# Designing a minibinder for an Acinetobacter LuxR-type protein

The target is an HTH luxR-type domain-containing protein from Acinetobacter, possibly just one domain of it. The site is a helical surface with a hydrophobic patch bordered by polar and charged side chains.

Target sequence: MINRDFLNQFSQQFIEQIKHVCNIDGYLTYSIDNIHHAYNFEVCGIPRSSIDEYLNVQIEHDPVSFRHFYHDPKNVAMLDQYQPNEMYADFMKRWQVEDTAEFFFRKRNGRPIFGISIFRESNKEKFNAQEQKIFEAFSTLSTNHFYHHTDVIDRDQVMQDFNLTKKEIIVLEELFSDLEGNQIALKLNCSLATVKTHVQHIYQKINVRNRQELLCKFLK

The starting design, a 93-residue minibinder: DDEIAEAIEALLRSNGDDDDQVYRAVASFLRQQIELLREEAKEAADSGDPFAIAPIDRSLQLAHRALEALERLHDRRSRRRRRLRRFRRRRRS

Modelled complex:
């Protein structure tokens, strides 16, 4: 489960940093469920009616939509580097949009789960190469913070899927670190024997033989 | 780990003499990210959840290393520019 409060704070911080270094006239943020579906659209600087047209019709024609990069690992896409078809070009003119840049935020496995789009109006210059480098840097530097909040084990789902206790899920998360059993025991303020018991139960319930197999199953 | 430092180096290498704007933008971004992670670390410590702090500390370490790498690259470029200016002035004499 992705924390909605985190995504709101993350996107606002990211956009504010963009604003400090370049002019933008608006933005769009959204969550991505799958290649056919995005949701939780939030907008600034764009009339809702234009966004409704985008979502119902024009997204299929957007050459830098999340759908085009769903399986492509690119995280920043600059509209100026692509050729929109006649329908999308007309749509941009009606919005008075000169250029857009897209940011895709992904889990470690490459699946996009969140997007930010920024744009400039027709009386402005397109985003330039220096701005693109800044955008790529900001995207890269946000990766670990984004992963920390979104690419973690879903405790409730894993507990349900494998019938783990609350203590067992806590121990499981420590098994993803480099800590040895005695270090885990010290960290969790319990005996080594208790840790070993929990680890054996985890292996049995998840059907793995050792820590290596556990890591391979969960950290792909 | 070193992927972030390498990405920063690659971005800065592709620009010419006017990388100061990119340097300042990236340094400012990293400093703000460090402050936000520090706030998250305080909240995690107050929560009592033993799993909440370690990932934040990892992210803080990476952000500090990225900022250090950026500063080293900027210093190296500044020294190179000063040497080139001295070389050009000596040719006039």
């Amino acid at each position: 489960m992705i924390n909605r409060d985190f995504l709101n704070q993350f996107s606002q911080q990211f956009i504010e940093q963009i604003k400090h270094v370049c002019n933008i006239d608006g933005y769009l943020t959204y969550s991505i469920d799958n290649i056919h579906h995005a949701y939780n659209f939030e907008v600034c600087g764009i009339p809702r009616s234009s966004i409704d047209e985008y979502l119902n019709v024009q997204i299929e024609h957007d050459p830098v939509s999340f759908r085009h990069f769903y399986h492509d690992p690119k995280n920043v896409a600059m509209l100026d580097q692509y050729q929109p078809n006649e329908m999308y070009a007309d749509f941009m003119k009606r919005w008075q949009v000169e250029d857009t840049a897209e940011f895709f935020f992904r889990k470690r496995n490459g699946r996009p789960i969140f997007g930010i789009s920024i744009f400039r109006e027709s009386n402005k210059e397109k985003f330039n190469a220096q701005e693109q480098k800044i955008f790529e840097a900001f995207s890269t530097l946000s990766t670990n913070h984004f992963y920390h909040h979104t690419d973690v084990i879903d405790r409730d789902q894993v507990m349900q899927d494998f019938n783990l206790t609350k203590k067992e899920i806590i121990v499981l998360e420590e098994l993803f670190s480099d800590l040895e059993g005695n270090q885990i025991a010290l960290k969790l303020n319990c005996s080594l024997a208790t840790v070993k018991t929990h680890v054996q139960h985890i292996y049995q319930k998840i059907n793995v033989r050792n820590r290596q197999e556990l890591l391979c199953k969960f950290l792909k | 780990d070193d992927e972030i430092a390498e990405a920063i180096e690659a971005l800065l290498r592709s620009n010419g003499d006017d990388d100061d704007q990119v340097y300042r933008a990236v340094a400012s971004f990293l400093r703000q990210q460090i402050e936000l992670l520090r706030e998250e670390a305080k909240e995690a410590a107050d929560s009592g959840d033993p799993f909440a702090i370690a990932p934040i500390d990892r992210s803080l370490q990476l952000a500090h290393r990225a900022l250090e790498a950026l500063e080293r690259l900027h210093d190296r470029r500044s020294r190179r520019r000063r040497r080139l200016r001295r070389f050009r002035r000596r040719r006039r004499s």

At the start, the binder's second helix sets V22, A25, F29 and L30 against the patch formed by target V21, I134, F138 and L141. Farther along, binder Q32, Q33 and E40 supply hydrogen bonds. The first helix lies beside target K133 and A137, and the third reaches target N144 and H148.

All structures and outcomes here are computed, and none has been confirmed by experiment. Each round mutates the best design so far and is compared with it.

Round 1. L36→M and E40→K, both in the second helix, are predicted to weaken binding. The methionine touches target Q13 as the leucine did. The lysine, however, gives up the glutamate's hydrogen bonds to target H145 and H149 for one to target Q9. A positive side chain probably suits those histidines less well than a carboxylate.

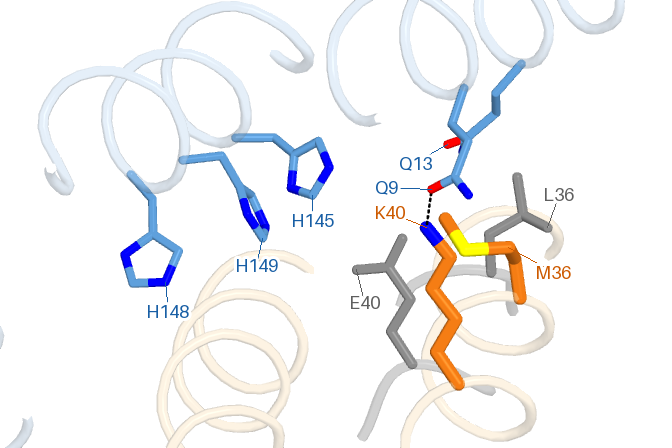
E40→K and L36→M near target Q9, Q13, H145, H148 and H149, with old side chains gray, new ones orange and target residues blue. Here and below, any dashes link polar atoms that lie close in one sampled model; the description keeps to bonds found in a majority of the models.

Round 2. With S14→R, A25→V and S59→Y, predicted binding weakens sharply. The binder can no longer be placed reliably, so only the old contacts offer clues. Binder A25 sat against target V21, I134 and F138, where a branched valine may not fit, though either of the other enlarged side chains could be responsible.

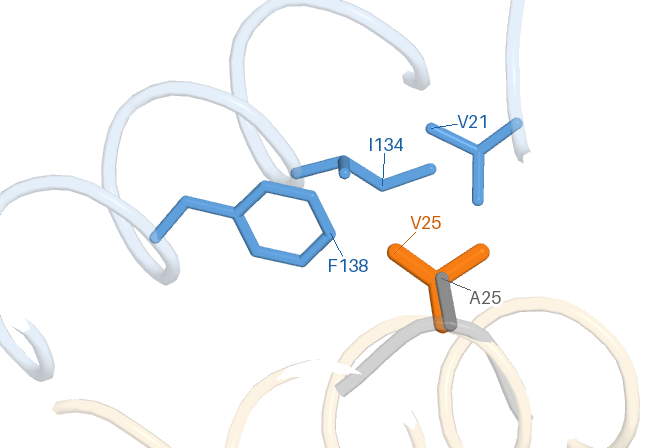
A25→V laid onto the earlier pose, beside target V21, I134 and F138.

Round 3. V26→I, Q33→S and D49→Y are predicted to weaken binding greatly. The isoleucine gains packing against target A137, but the short serine bonds to target Q17 in place of the target L141 backbone. In the binder's loop, tyrosine keeps contact with target R155 without the aspartate's salt bridge. These polar losses may outweigh the added packing.

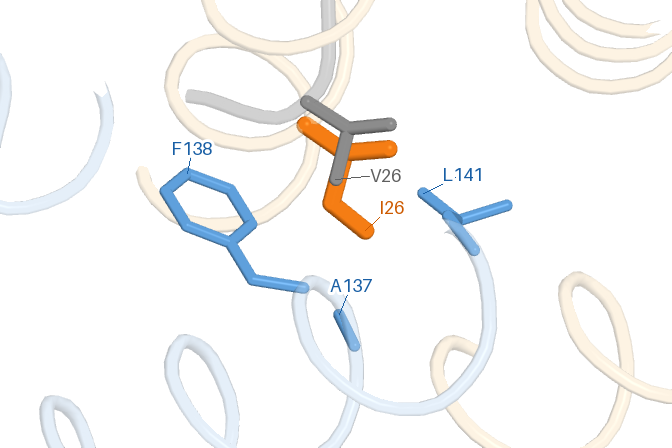
V26→I with target A137, F138 and L141.

Round 4. L30→I and S59→A leave predicted binding about the same, and neither is kept. Isoleucine preserves the hydrophobic contact with target L141, while the serine only grazed target N144 and H145, so it probably offered little to lose.

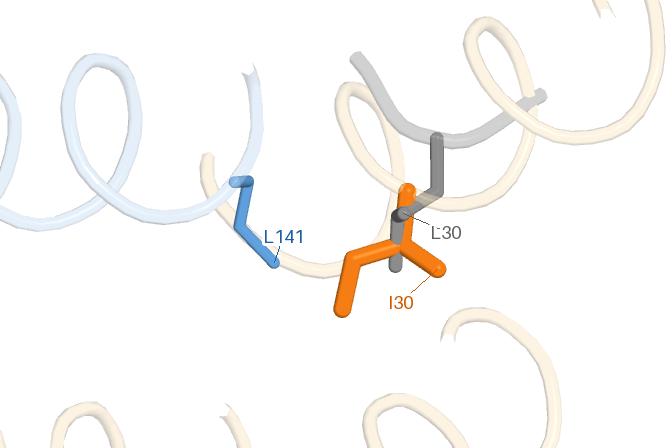
L30→I beside target L141.

Round 5. F29→M, E40→H and F51→L together weaken predicted binding. The pose shifts, and the methionine reaches target I18 and V21 but leaves target L141, which the phenylalanine covered. Binder position 40 loses its bonds to the histidines, and position 51 lets go of target R155, I170 and E173. Any of these losses could matter.

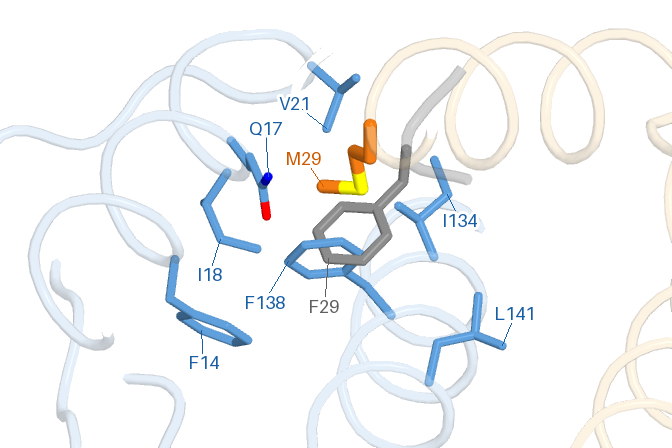
F29→M among target F14, Q17, I18, V21, I134, F138 and L141.

Round 6. Q32→Y, E40→S and F51→K are predicted to weaken binding severely. No dependable pose emerges. The mutations replace the binder's hydrogen-bond partners for target Q17, H145 and H149, along with a ring that lay against target I170, which may be too much support to remove at once.

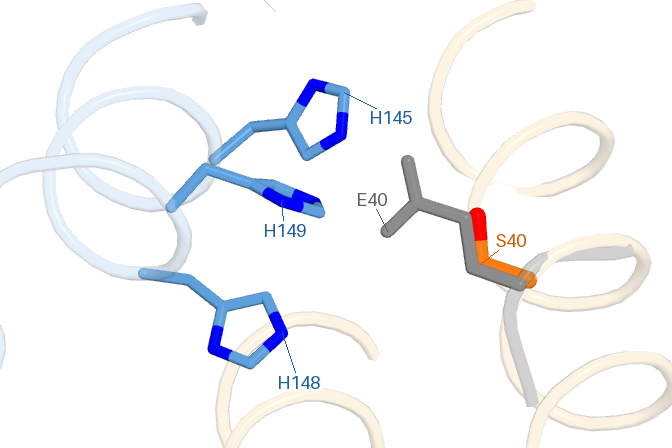
E40→S laid onto the earlier pose, near target H145, H148 and H149.

Round 7. I4→A, A10→D and L70→V are predicted to strengthen binding, and this becomes the best design so far. None of the new side chains steadily touches the target. Elsewhere, binder D18 takes over from binder N15 against target K133 and forms a salt bridge. That charge pairing may help, but the contacts do not show which mutation brings it about.

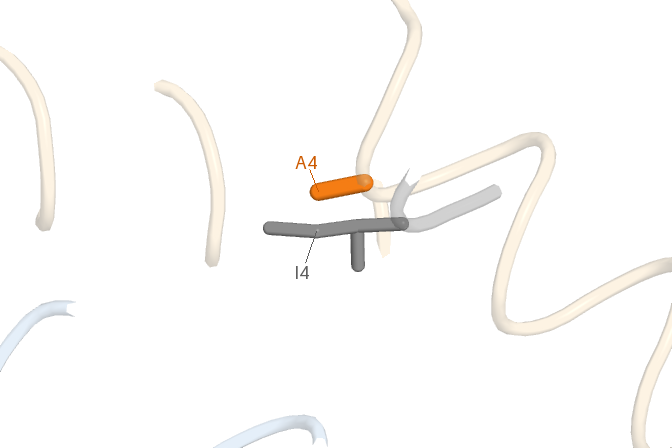
I4→A with the old binder laid onto the new pose and no target residue close enough to draw.

Round 8. S14→Q, D19→E and F29→L greatly weaken predicted binding. Binder position 14 loses its hydrogen bond to target K133, while position 19 stays marginal. The leucine misses target L141, and binder Q32 and Q33 both lose their hydrogen bonds, suggesting that the phenylalanine helps seat this stretch of helix.

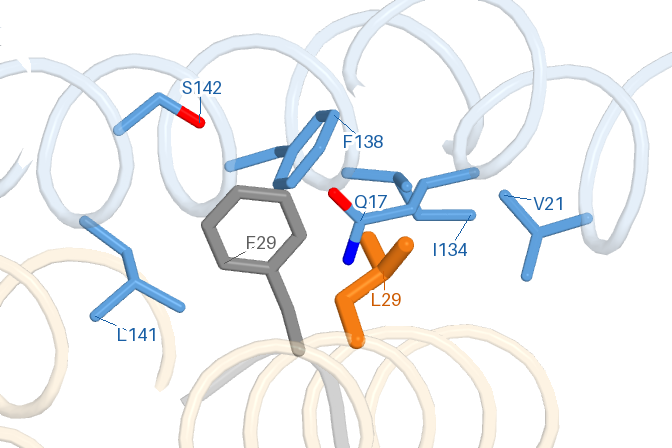
F29→L among target Q17, V21, I134, F138, L141 and S142.

Round 9. After S14→L, L36→H and P50→E, predicted binding is essentially unchanged, and the mutations are not carried forward. The histidine adds a hydrogen bond to target Q13, the leucine drops one to target K133, and the glutamate makes no lasting contact. As the pose shifts, the binder's first helix trades some packing for contacts at target T140 and L141. Gains and losses may cancel.

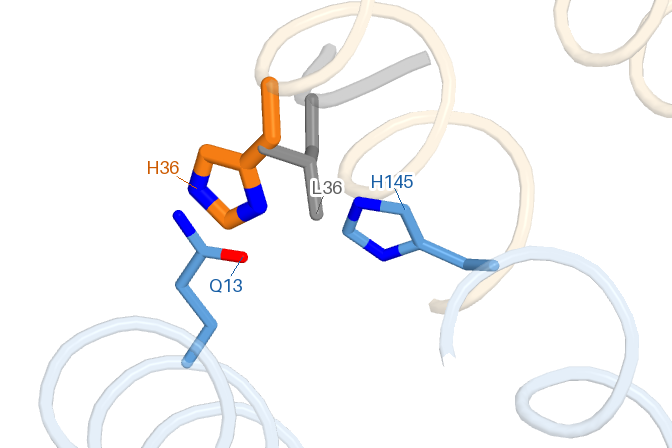
L36→H with target Q13 and H145.

Round 10. L30→K and L36→I are predicted to weaken binding substantially. The lysine still lies against target L141, but it brings a charge to a hydrophobic spot where isoleucine was tolerated, and shedding water there is probably costly. Binder position 36 also loses target H145, which it touches in the best design so far.

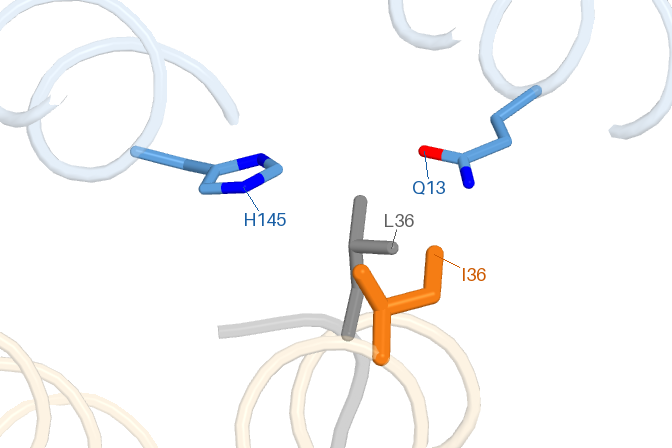
L36→I with target Q13 and H145.

Round 11. With F29→K and L36→F, binding is predicted to be far weaker. Binder position 36 keeps its partners, and the lysine even adds hydrogen bonds to target Q17 and S142. These probably cannot repay placing a charge against target F138 and L141. The pose also shifts, costing binder D18 its salt bridge and binder Q32 its hydrogen bond.

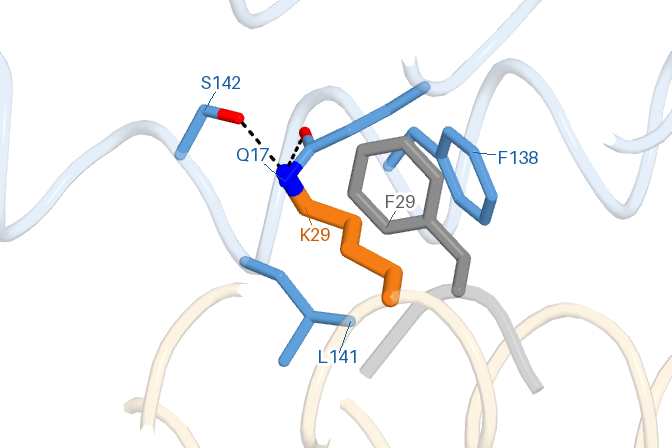
F29→K among target Q17, F138, L141 and S142.

Round 12. F29→R and E40→Q weaken predicted binding by a wide margin. Arginine behaves like the lysine, with the same new hydrogen bonds and the same losses at binder D18 and Q32. Glutamine fails to hold target H145 and H149 despite matching glutamate's size, hinting that the negative charge matters.

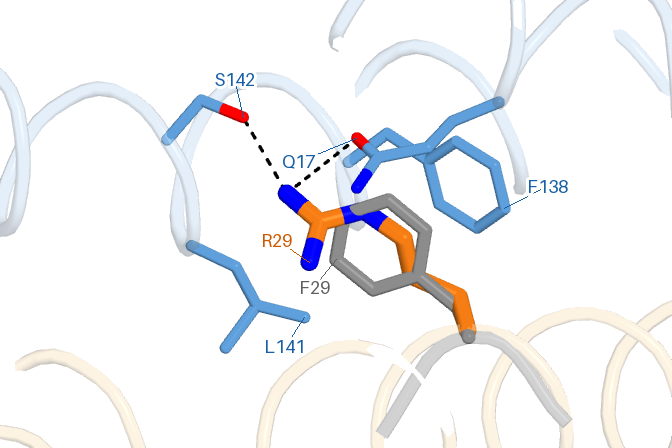
F29→R near target Q17, F138, L141 and S142, with the old binder laid onto the new pose.

Round 13. S59→Q and L62→A, in the third helix, are predicted to strengthen binding, and both join the best design so far. Where serine only brushed target N144, the longer glutamine rests against it and hydrogen bonds to the backbone of target H145. The alanine gives up only a faint contact. The glutamine's reach is a plausible explanation, though neither mutation is tested alone. Elsewhere, the backbone of binder L11 replaces binder S14 in bonding to target K133.

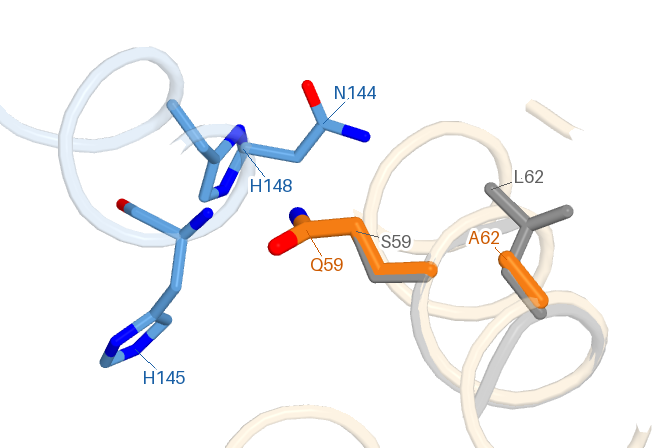
S59→Q and L62→A near target N144, H145 and H148, with the old binder laid onto the new pose.

Round 14. I8→L and L11→D sharply weaken predicted binding. The binder's placement becomes uncertain. Previously, these first-helix residues together covered target K133, E136, A137, T140 and L141. Aspartate removes hydrophobic surface and would put a negative charge near target E136, making it the likelier cause.

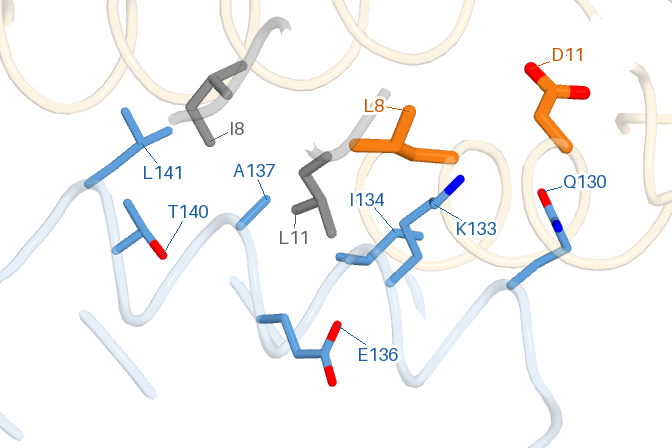
L11→D and I8→L laid onto the earlier pose, beside target Q130, K133, I134, E136, A137, T140 and L141.

Round 15. V26→L, F29→Y and L73→A are predicted to weaken binding. The leucine gains packing against target A137 and F138, the tyrosine keeps the phenylalanine's partners, and the alanine has no steady contact. Apart from binder L11 leaving target E136, the contacts explain little. The tyrosine's hydroxyl or the leucine's extra bulk may fit poorly.

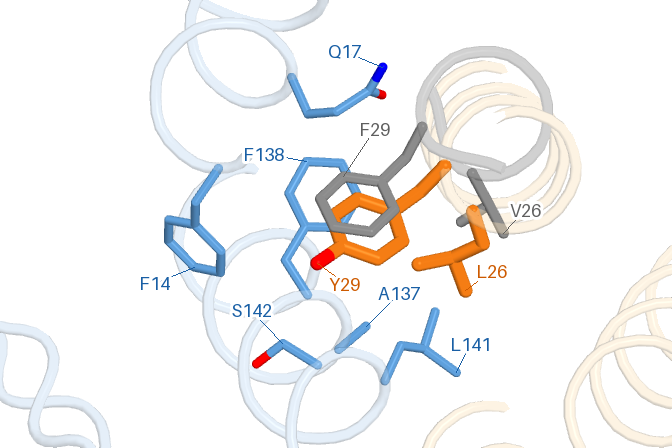
F29→Y and V26→L among target F14, Q17, A137, F138, L141 and S142.

Round 16. Pairing F29→Y with E40→M is predicted to weaken binding greatly. The tyrosine again keeps the ring's contacts, but methionine does not replace the bonds to target H145 and H149. Binder L11 and D18 also loosen their hold on target K133. The larger drop than in round 15 points toward the missing glutamate, although the other mutations differ too.

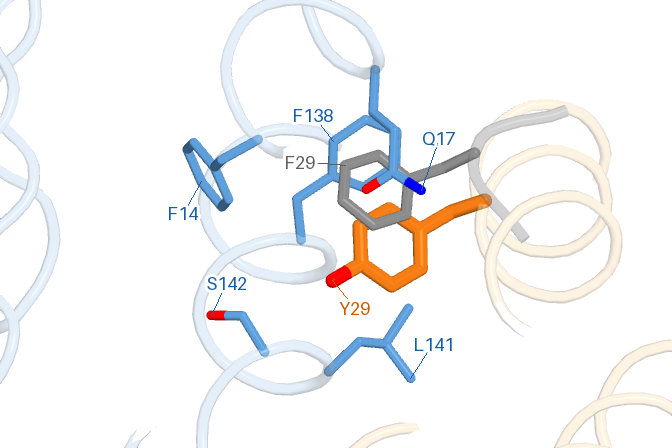
F29→Y among target F14, Q17, F138, L141 and S142.

The best design overall comes from round 13 and carries I4→A, A10→D, S59→Q, L62→A and L70→V. Its interface is confidently modelled, and it is predicted to bind far more strongly than the starting design.

Final sequence: DDEAAEAIEDLLRSNGDDDDQVYRAVASFLRQQIELLREEAKEAADSGDPFAIAPIDRQLQAAHRALEAVERLHDRRSRRRRRLRRFRRRRRS

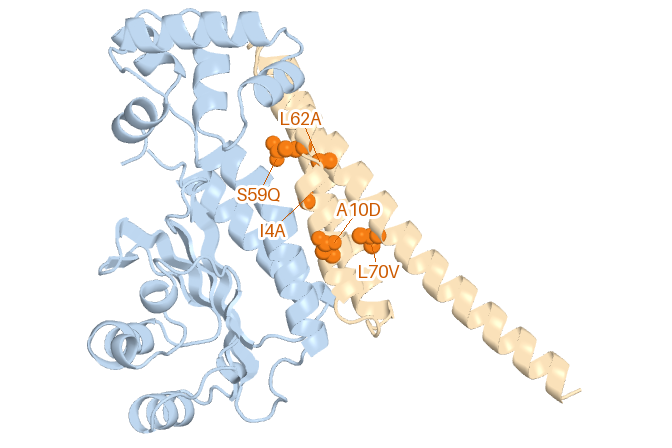
The final complex, with the target pale blue, the binder pale orange and side chains that differ from the start as orange spheres.

The predictions favor a hydrophobic center on the binder's second helix: phenylalanine at 29 against target F138 and L141, leucine or isoleucine at 30, and probably a small residue at 25. Binder I8 and L11 extend that surface along the first helix.

Around the center, they favor polar side chains with enough reach. Binder E40 pairs with target H145 and H149, binder Q32 with target Q17, and binder D18 with target K133, while glutamines at 33 and 59 bond to the target's backbone. Binder positions 14 and 36 seem to allow some variation.

The predictions argue against charges at binder positions 11, 29 and 30, even when these bring new hydrogen bonds. Every variant that replaces binder F29 or E40 has weaker predicted binding. Those mutations always come with others, so the case rests on repetition, but these are the two residues the predictions most consistently favor keeping.